The starting design was a nanobody that sat against its target, the regulator of nucleoside diphosphate kinase from Bremerella, mainly through CDR2.

Target sequence: MIQKKKPTKHIILTDGDYRRLVALLNDSFALALSQKPYLKDLRGELDIAEIVESGKIPRDVVTMHSIVRLRDVSSHEVDVFTLVFPREANIIEGKLSVLAPIGTAILGQRVGDVVTWPVPSGNVKVEIEEVLAPDSRLETTL

Starting nanobody: QVQLQESGGGLVQAGGSLRLSCAASGSTSGIKSWGWYRQAPGKQREFVAISRRFLTEYAGSVKGRFTISRDNAKNTVYLQMNSLEPEDTAVYYCNVRKIIEEYWGQGTQVTVSA

Computed backbone of the complex, before any changes:
């Protein structure tokens, strides 16, 4: 019997990002990773993803290369990440792989959404405080 | 200035478990990440695990066996090491980073006998 399906997120992507994500999940290394429940969910979400031109991605939606401010609901502490493909990942620079549990959890979410994902110490609950479009991050000086 | 004190190392048989602790003191506000590194005799220091708010990463050789965690109230980071192998024998170092500053502990020896 197929496992009961979780509610599917509405992911919005450019065609280029969609093709890169599909290719990543079809790679033989990515097949080993797809045995993880959250990566299986991502594959299902990509099957029904909305493909749009880059200018049509809503400004409040987390997509590839979005800069995202996340607030820990319990501690109120914040951190800022850029959602990236795995080869670009760098935890010290705040570059968060889309294939990490938090990366898959926030892809497709909107400003104000609260997401929860498991970590070794339990569950983490965060609010998406702010989303910047991939090309808009240079406007935050001063 | 951050001071780091590791503890919990020792001798254990293959297949066994150890839990390392690293207590941070001093100017601990502003720490962005907590990490564990290790150095075996004759080898370069290598990455083991890192924790940043909302994120953890592990070296491939320890993934699934080691778990990094933190107790914010105690300013302490832990490394739970399960299914230890002789190849895990090393001095384990705690590392913390602020934006540009990096601090290291003195290390704790872990020895895994066959």
């Amino acid at each position: 019997m197929i496992q009961k399906k979780k509610p599917t997120k509405h992911i919005i992507l450019t065609d280029g990002d969609y093709r890169r994500l599909v290719a990543l999940l079809n790679d033989s290394f990515a097949l080993a990773l797809s045995q993880k429940p959250y990566l299986k969910d991502l594959r299902g979400e990509l099957d029904i993803a909305e493909i749009v031109e880059s200018g049509k991605i809503p400004r409040d939606v987390v997509t590839m290369h979005s800069i995202v401010r996340l607030r820990d609901v319990s501690s109120h502490e914040v951190d800022v990440f850029t959602l990236v493909f795995p080869r670009e990942a760098n935890i010290i620079e705040g570059k968060l792989s889309v294939l990490a549990p938090i990366g898959t959890a926030i892809l497709g979410q909107r400003v104000g959404d609260v997401v929860t994902w498991p970590v070794p110490s339990g569950n983490v609950k965060v609010e998406i405080e702010e989303v910047l479009a991939p090309d808009s991050r240079l406007e935050t000086t001063l | 200035q951050v001071q780091l004190q590791e503890s919990g190392g020792g001798l254990v048989q293959a297949g066994g478990s150890l839990r390392l602790s690293c207590a941070a003191s001093g100017s601990t506000s502003g720490i962005k990440s907590w990490g564990w590194y290790r150095q075996a005799p004759g080898k370069q220091r290598e990455f083991v695990a890192i924790s940043r708010r909302f994120l953890t990463e592990y070296a491939g050789s320890v993934k699934g066996r080691f778990t990094i965690s933190r107790d914010n109230a105690k300013n302490t980071v832990y490394l739970q090491m399960n299914s230890l192998e002789p190849e895990d024998t090393a001095v384990y170092y705690c590392n913390v980073r602020k934006i540009i500053e990096e601090y290291w502990g003195q290390g704790t020896q872990v020895t895994v006998s066959a």

Numbering is sequential along each chain, not by an antibody scheme. The binder's Arg52 and Arg53 formed salt bridges with target Asp79 and Glu77, respectively. Binder Phe54 lay against a largely hydrophobic patch around target Phe81, while binder Ile50, Arg52, Leu55, Glu57 and Arg97 gathered around the target's helical Ile91 and Ile92. All structures and outcomes here come from computation, not measurement.

## Variant 1: positions 55 and 57

Tyrosines in place of the binder's Leu55 and Glu57 brought a large predicted loss. Both original residues had touched target Ile91, with the leucine also reaching Phe81 and Leu96. The rings may have crowded this surface, but no reliable pose emerged to show it.

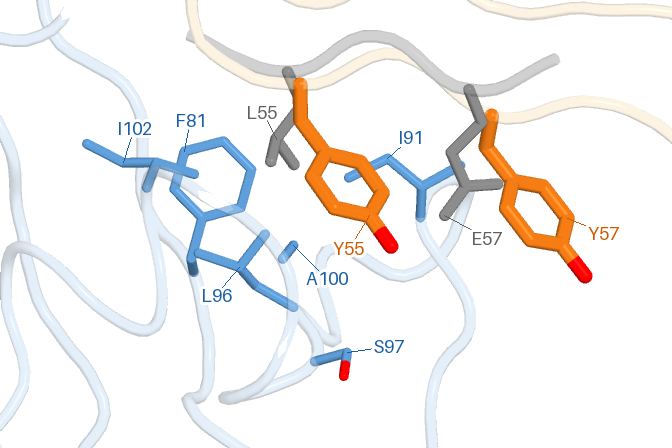
Tyrosines in place of Leu55 and Glu57 near target Phe81, Ile91 and Leu96, with old side chains gray, new ones orange and target residues blue. Each close-up shows one of several predicted models, with close polar atoms joined by dashes; a bond that most other predictions lack is treated as absent in the text.

## Variant 2: positions 53 and 54

With proline in place of binder Arg53 and tryptophan in place of Phe54, predicted affinity was higher, and this variant became the parent. Proline gave up the salt bridge but rested against target Glu77 and Asp79, while the binder's framework Arg70 took over the pairing with Glu77. Tryptophan kept the phenylalanine's contacts, spread to target Leu70, Arg71 and Asp79, and hydrogen-bonded to Asp72. A stiffer loop, the broader ring or both may have helped.

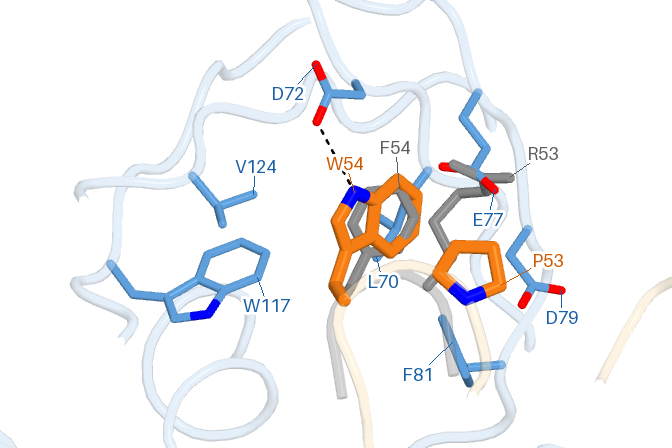
Proline in place of Arg53 and tryptophan in place of Phe54, beside target Asp72, Glu77 and Phe81.

## Variant 3: positions 32, 52 and 54

Arginine in place of binder Lys32, serine in place of Arg52 and phenylalanine in place of Trp54 were strongly disfavored by the calculation, leaving no dependable pose. Lys32 and Arg52 had both paired with target Asp79, and Arg52 had also hydrogen-bonded to the backbone of target Ile91 and Ile92. Serine lacks the charge and reach to do likewise.

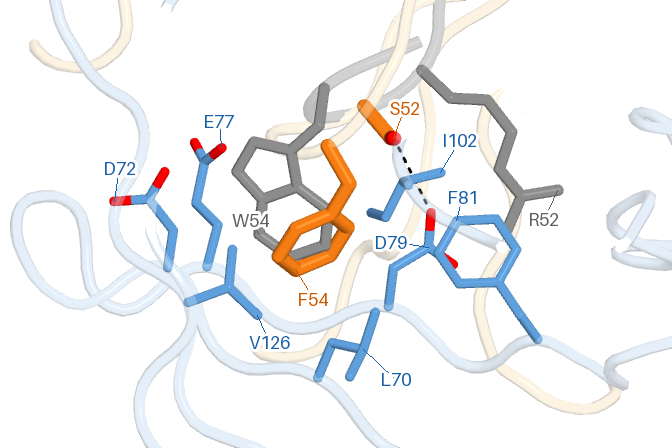
Serine in place of Arg52 and phenylalanine in place of Trp54, near target Asp72, Asp79 and Phe81.

## Variant 4: positions 52 and 55

A binder with glutamine in place of Arg52 and methionine in place of Leu55 was predicted to bind far worse. Both old side chains had leaned on target Phe81 and Ile91; the new ones could not be placed with confidence. Glutamine can donate hydrogen bonds but cannot form a salt bridge, which may have mattered.

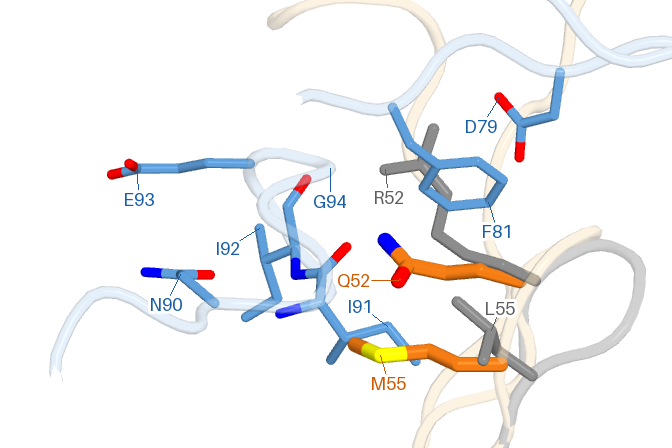
Glutamine in place of Arg52 and methionine in place of Leu55, overlaid on the parent's pose near target Asp79, Phe81 and Ile91.

## Variant 5: positions 50, 56 and 97

Predicted affinity was far lower with valine in place of binder Ile50, serine in place of Thr56 and tryptophan in place of Arg97. The originals had bordered target Ile91 and Ile92, the threonine only lightly. Trimming side chains while adding a bulky ring may have spoiled that fit, though the new pose was uncertain.

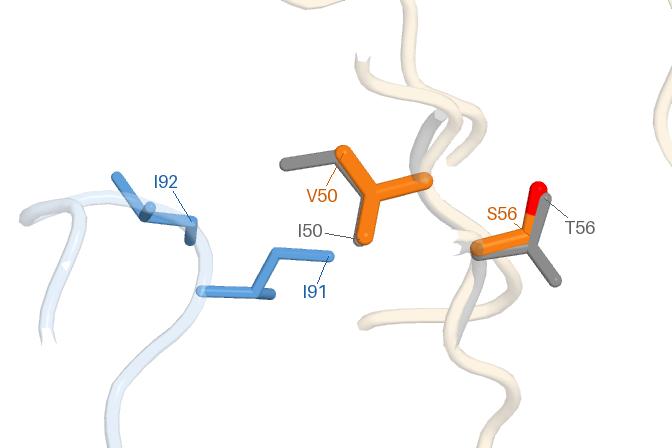
Valine in place of Ile50 and serine in place of Thr56, overlaid on the parent's pose beside target Ile91 and Ile92.

## Variant 6: positions 34, 54 and 57

Tyrosine in place of binder Trp34, leucine in place of Trp54 and aspartate in place of Glu57 gave a predicted gain, and all were carried forward. Leucine covered less of the target and lost the hydrogen bond to Asp72, but still touched Leu70, Asp72 and Asp79, with its backbone now hydrogen-bonded to Asp79. Binder position 34 had no steady contact before or after, and the new aspartate only grazed target Ile91.

Elsewhere, binder Phe47, Arg52 and Pro53 gained packing against target Ile92, Asp79 and Val78, respectively, while binder Leu55 left target Leu96. Smaller side chains perhaps let the whole interface settle differently.

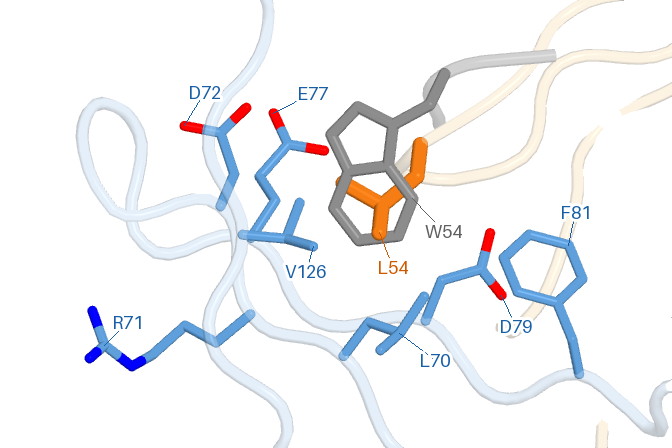
Leucine in place of Trp54, among target Leu70, Asp72, Asp79 and Phe81.

## Variant 7: positions 52 and 53

Threonine in place of binder Arg52 and arginine in place of Pro53 produced a large predicted loss and no trustworthy pose. In the parent, Arg52 also hydrogen-bonded to the backbone of target Val80, and Pro53 lay along the target strand from Glu77 to Asp79. An arginine one position along apparently could not stand in for that arrangement.

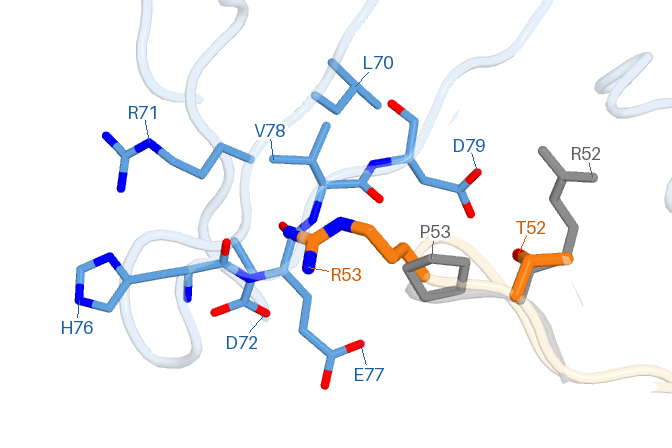
Threonine in place of Arg52 and arginine in place of Pro53, overlaid on the parent's pose near target Glu77, Val78 and Asp79.

## Variant 8: positions 52, 54 and 57

With serine in place of Arg52, phenylalanine in place of Leu54 and glutamate in place of Asp57, the nanobody was predicted to bind far worse. Its placement became unreliable. Since the phenylalanine and glutamate had both fitted the starting interface, the arginine's lost bonds were the likelier cause.

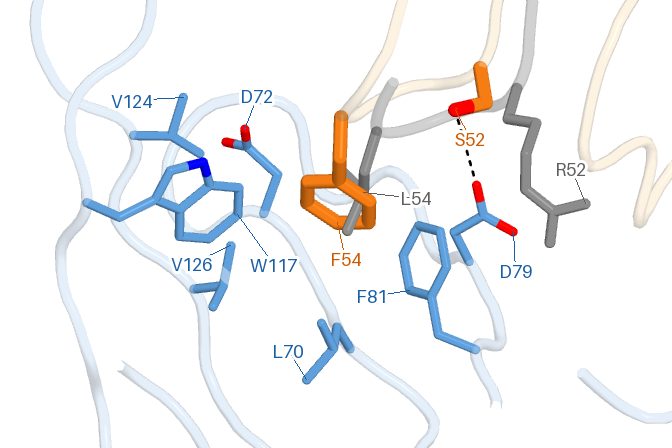
Serine in place of Arg52 and phenylalanine in place of Leu54, near target Asp79, Phe81 and Trp117.

## Variant 9: positions 52 and 54

Serine in place of binder Arg52 and phenylalanine in place of Leu54 were heavily disfavored by the calculation. Both parent residues had bonded to target Asp79, and no convincing pose remained. The previous variant's glutamate was therefore not needed for such a loss.

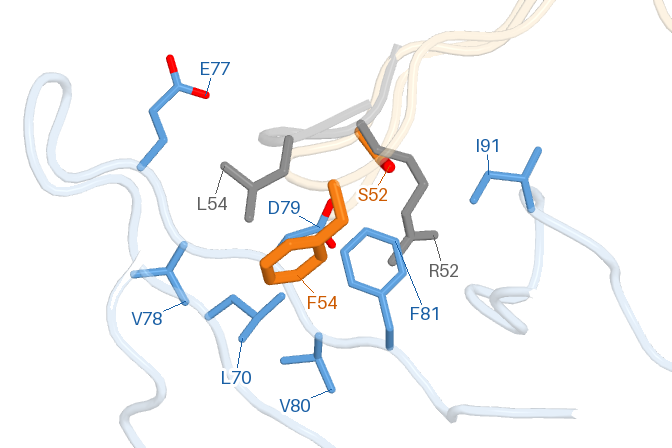
Serine in place of Arg52 and phenylalanine in place of Leu54, overlaid on the parent's pose near target Asp79, Val80 and Phe81.

## Variant 10: positions 53 and 54

Arginine in place of binder Pro53 and phenylalanine in place of Leu54 left predicted affinity much lower. The arginine formed salt bridges with target Asp72 and Glu77 and a hydrogen bond to Ser75, and the ring returned to the hydrophobic patch. However, the backbone hydrogen bond to target Asp79 disappeared, as did binder Arg70's bridge to target Glu77. Those losses may have outweighed the attractive new contacts.

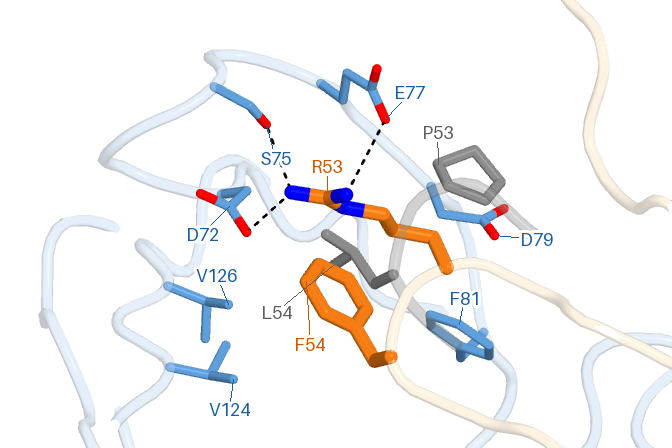
Arginine in place of Pro53 and phenylalanine in place of Leu54, near target Asp72, Ser75, Glu77 and Phe81.

## Variant 11: positions 100 and 101

In CDR3, asparagine in place of Ile100 and aspartate in place of Glu101 were favored by the calculation, giving a new parent. The isoleucine had touched target Leu142, whereas neither replacement made steady contact. The contacts do not explain this gain.

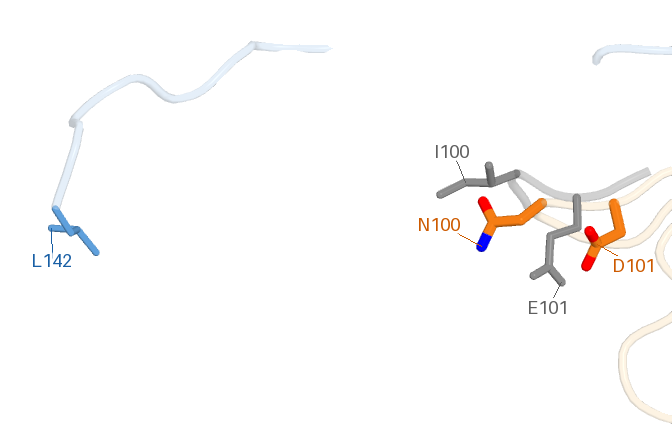
Asparagine in place of Ile100 and aspartate in place of Glu101, with target Leu142.

## Variant 12: positions 52 and 57

Serine in place of binder Arg52 and glutamate in place of Asp57 led to a steep predicted loss, with no credible pose. The aspartate had rested on target Ile91, just as glutamate had in earlier designs. So mild a companion swap pointed to the missing arginine as the probable cause.

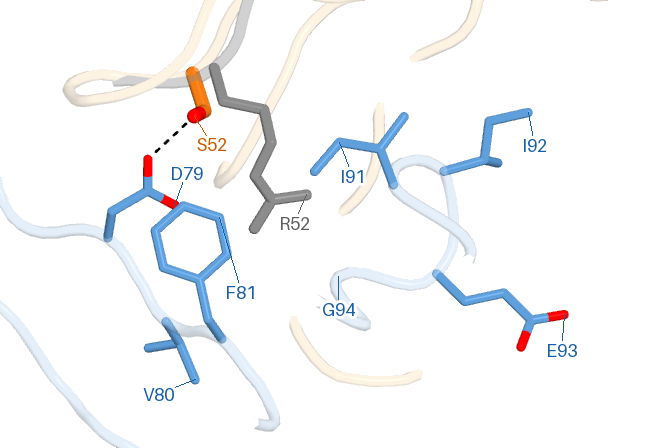
Serine in place of Arg52, near target Asp79, Val80, Ile91 and Ile92.

## Variant 13: positions 52 and 57

Predicted affinity was far lower with valine in place of binder Arg52 and leucine in place of Asp57, and the pose was unresolved. Hydrophobic side chains might seem suited to target Phe81 and Ile91, but neither could supply the arginine's salt bridge or hydrogen bonds.

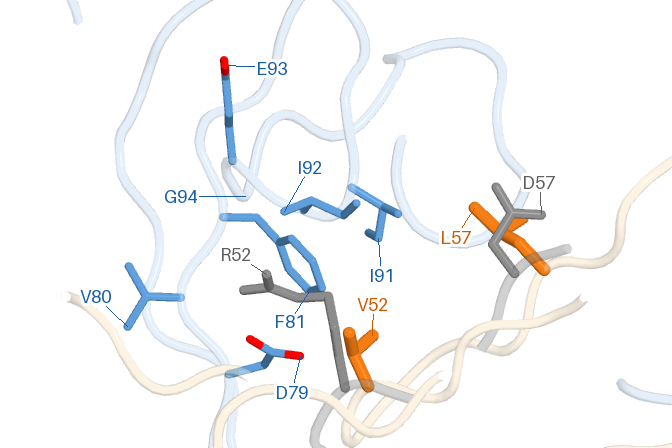
Valine in place of Arg52 and leucine in place of Asp57, near target Asp79, Phe81 and Ile91.

## Variant 14: positions 52, 54 and 57

A binder carrying phenylalanine in place of Arg52, tyrosine in place of Leu54 and asparagine in place of Asp57 was predicted to bind much worse. It could not be positioned reliably. The arginine and leucine had both met target Asp79 and Phe81, where rings plausibly added bulk without preserving the polar bonds.

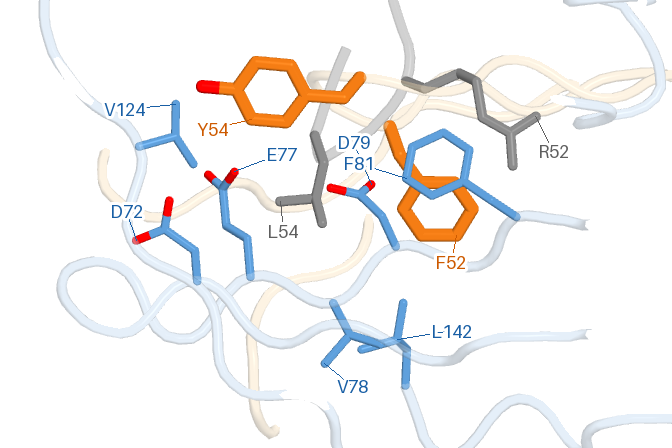
Phenylalanine in place of Arg52 and tyrosine in place of Leu54, with target Asp72, Asp79 and Phe81.

## Variant 15: positions 52 and 97

Aspartate in place of binder Arg52 and glutamine in place of Arg97 were strongly disfavored by the calculation. No clear pose emerged, but the reversed charge would be expected to repel target Asp79, and the shorter glutamine may have lost the contact with target Ile92.

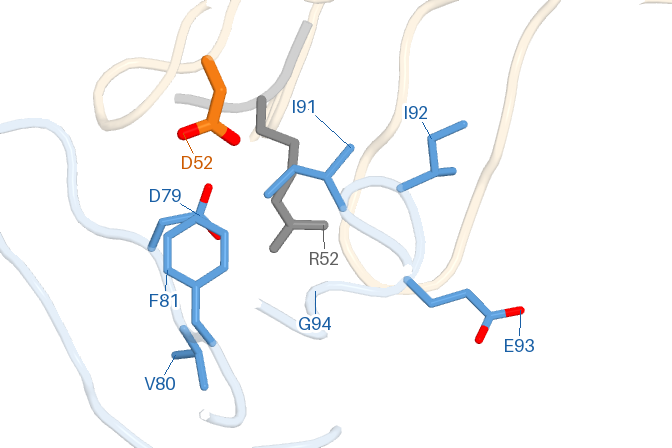
Aspartate in place of Arg52, near target Asp79, Phe81 and Ile92.

## What the predictions favor

The best design was variant 11, predicted to bind far better than the start and modelled with a confident interface. It had acquired Tyr34, Pro53, Leu54, Asp57, Asn100 and Asp101.

Final nanobody: QVQLQESGGGLVQAGGSLRLSCAASGSTSGIKSYGWYRQAPGKQREFVAISRPLLTDYAGSVKGRFTISRDNAKNTVYLQMNSLEPEDTAVYYCNVRKINDEYWGQGTQVTVSA

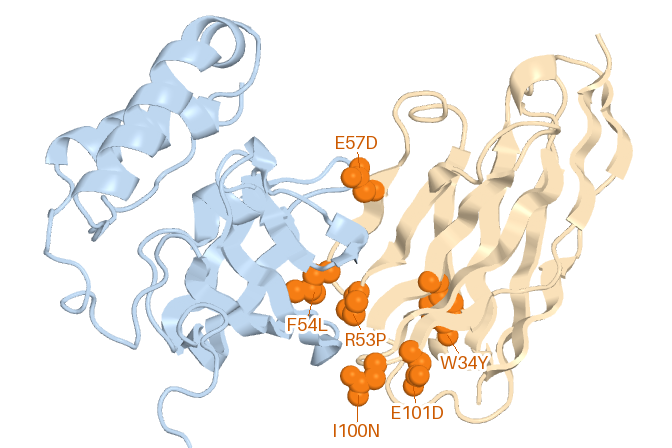
The final complex, with the target pale blue, the binder pale orange and side chains that differ from the start as orange spheres.

The predictions favor arginine at binder position 52, long enough to pack against target Phe81 and Ile91 while pairing with Asp79 and hydrogen-bonding to the backbone of Val80, Ile91 and Ile92. Every variant lacking it fared far worse, although it was never swapped alone.

Beside it, they favor compact Pro53 and Leu54 along the target's strands, with framework Arg70 and Asn72 offering charged and polar partners to target Glu77. The target's Ile91 and Ile92 appear to want hydrophobic cover, supplied by binder Phe47, Ile50 and Leu55 and flanked by Asp57 and Arg97.

The predictions argue against replacing Arg52, restoring arginine and phenylalanine together at binder positions 53 and 54, or, more tentatively, adding bulky rings at positions 55, 57 and 97.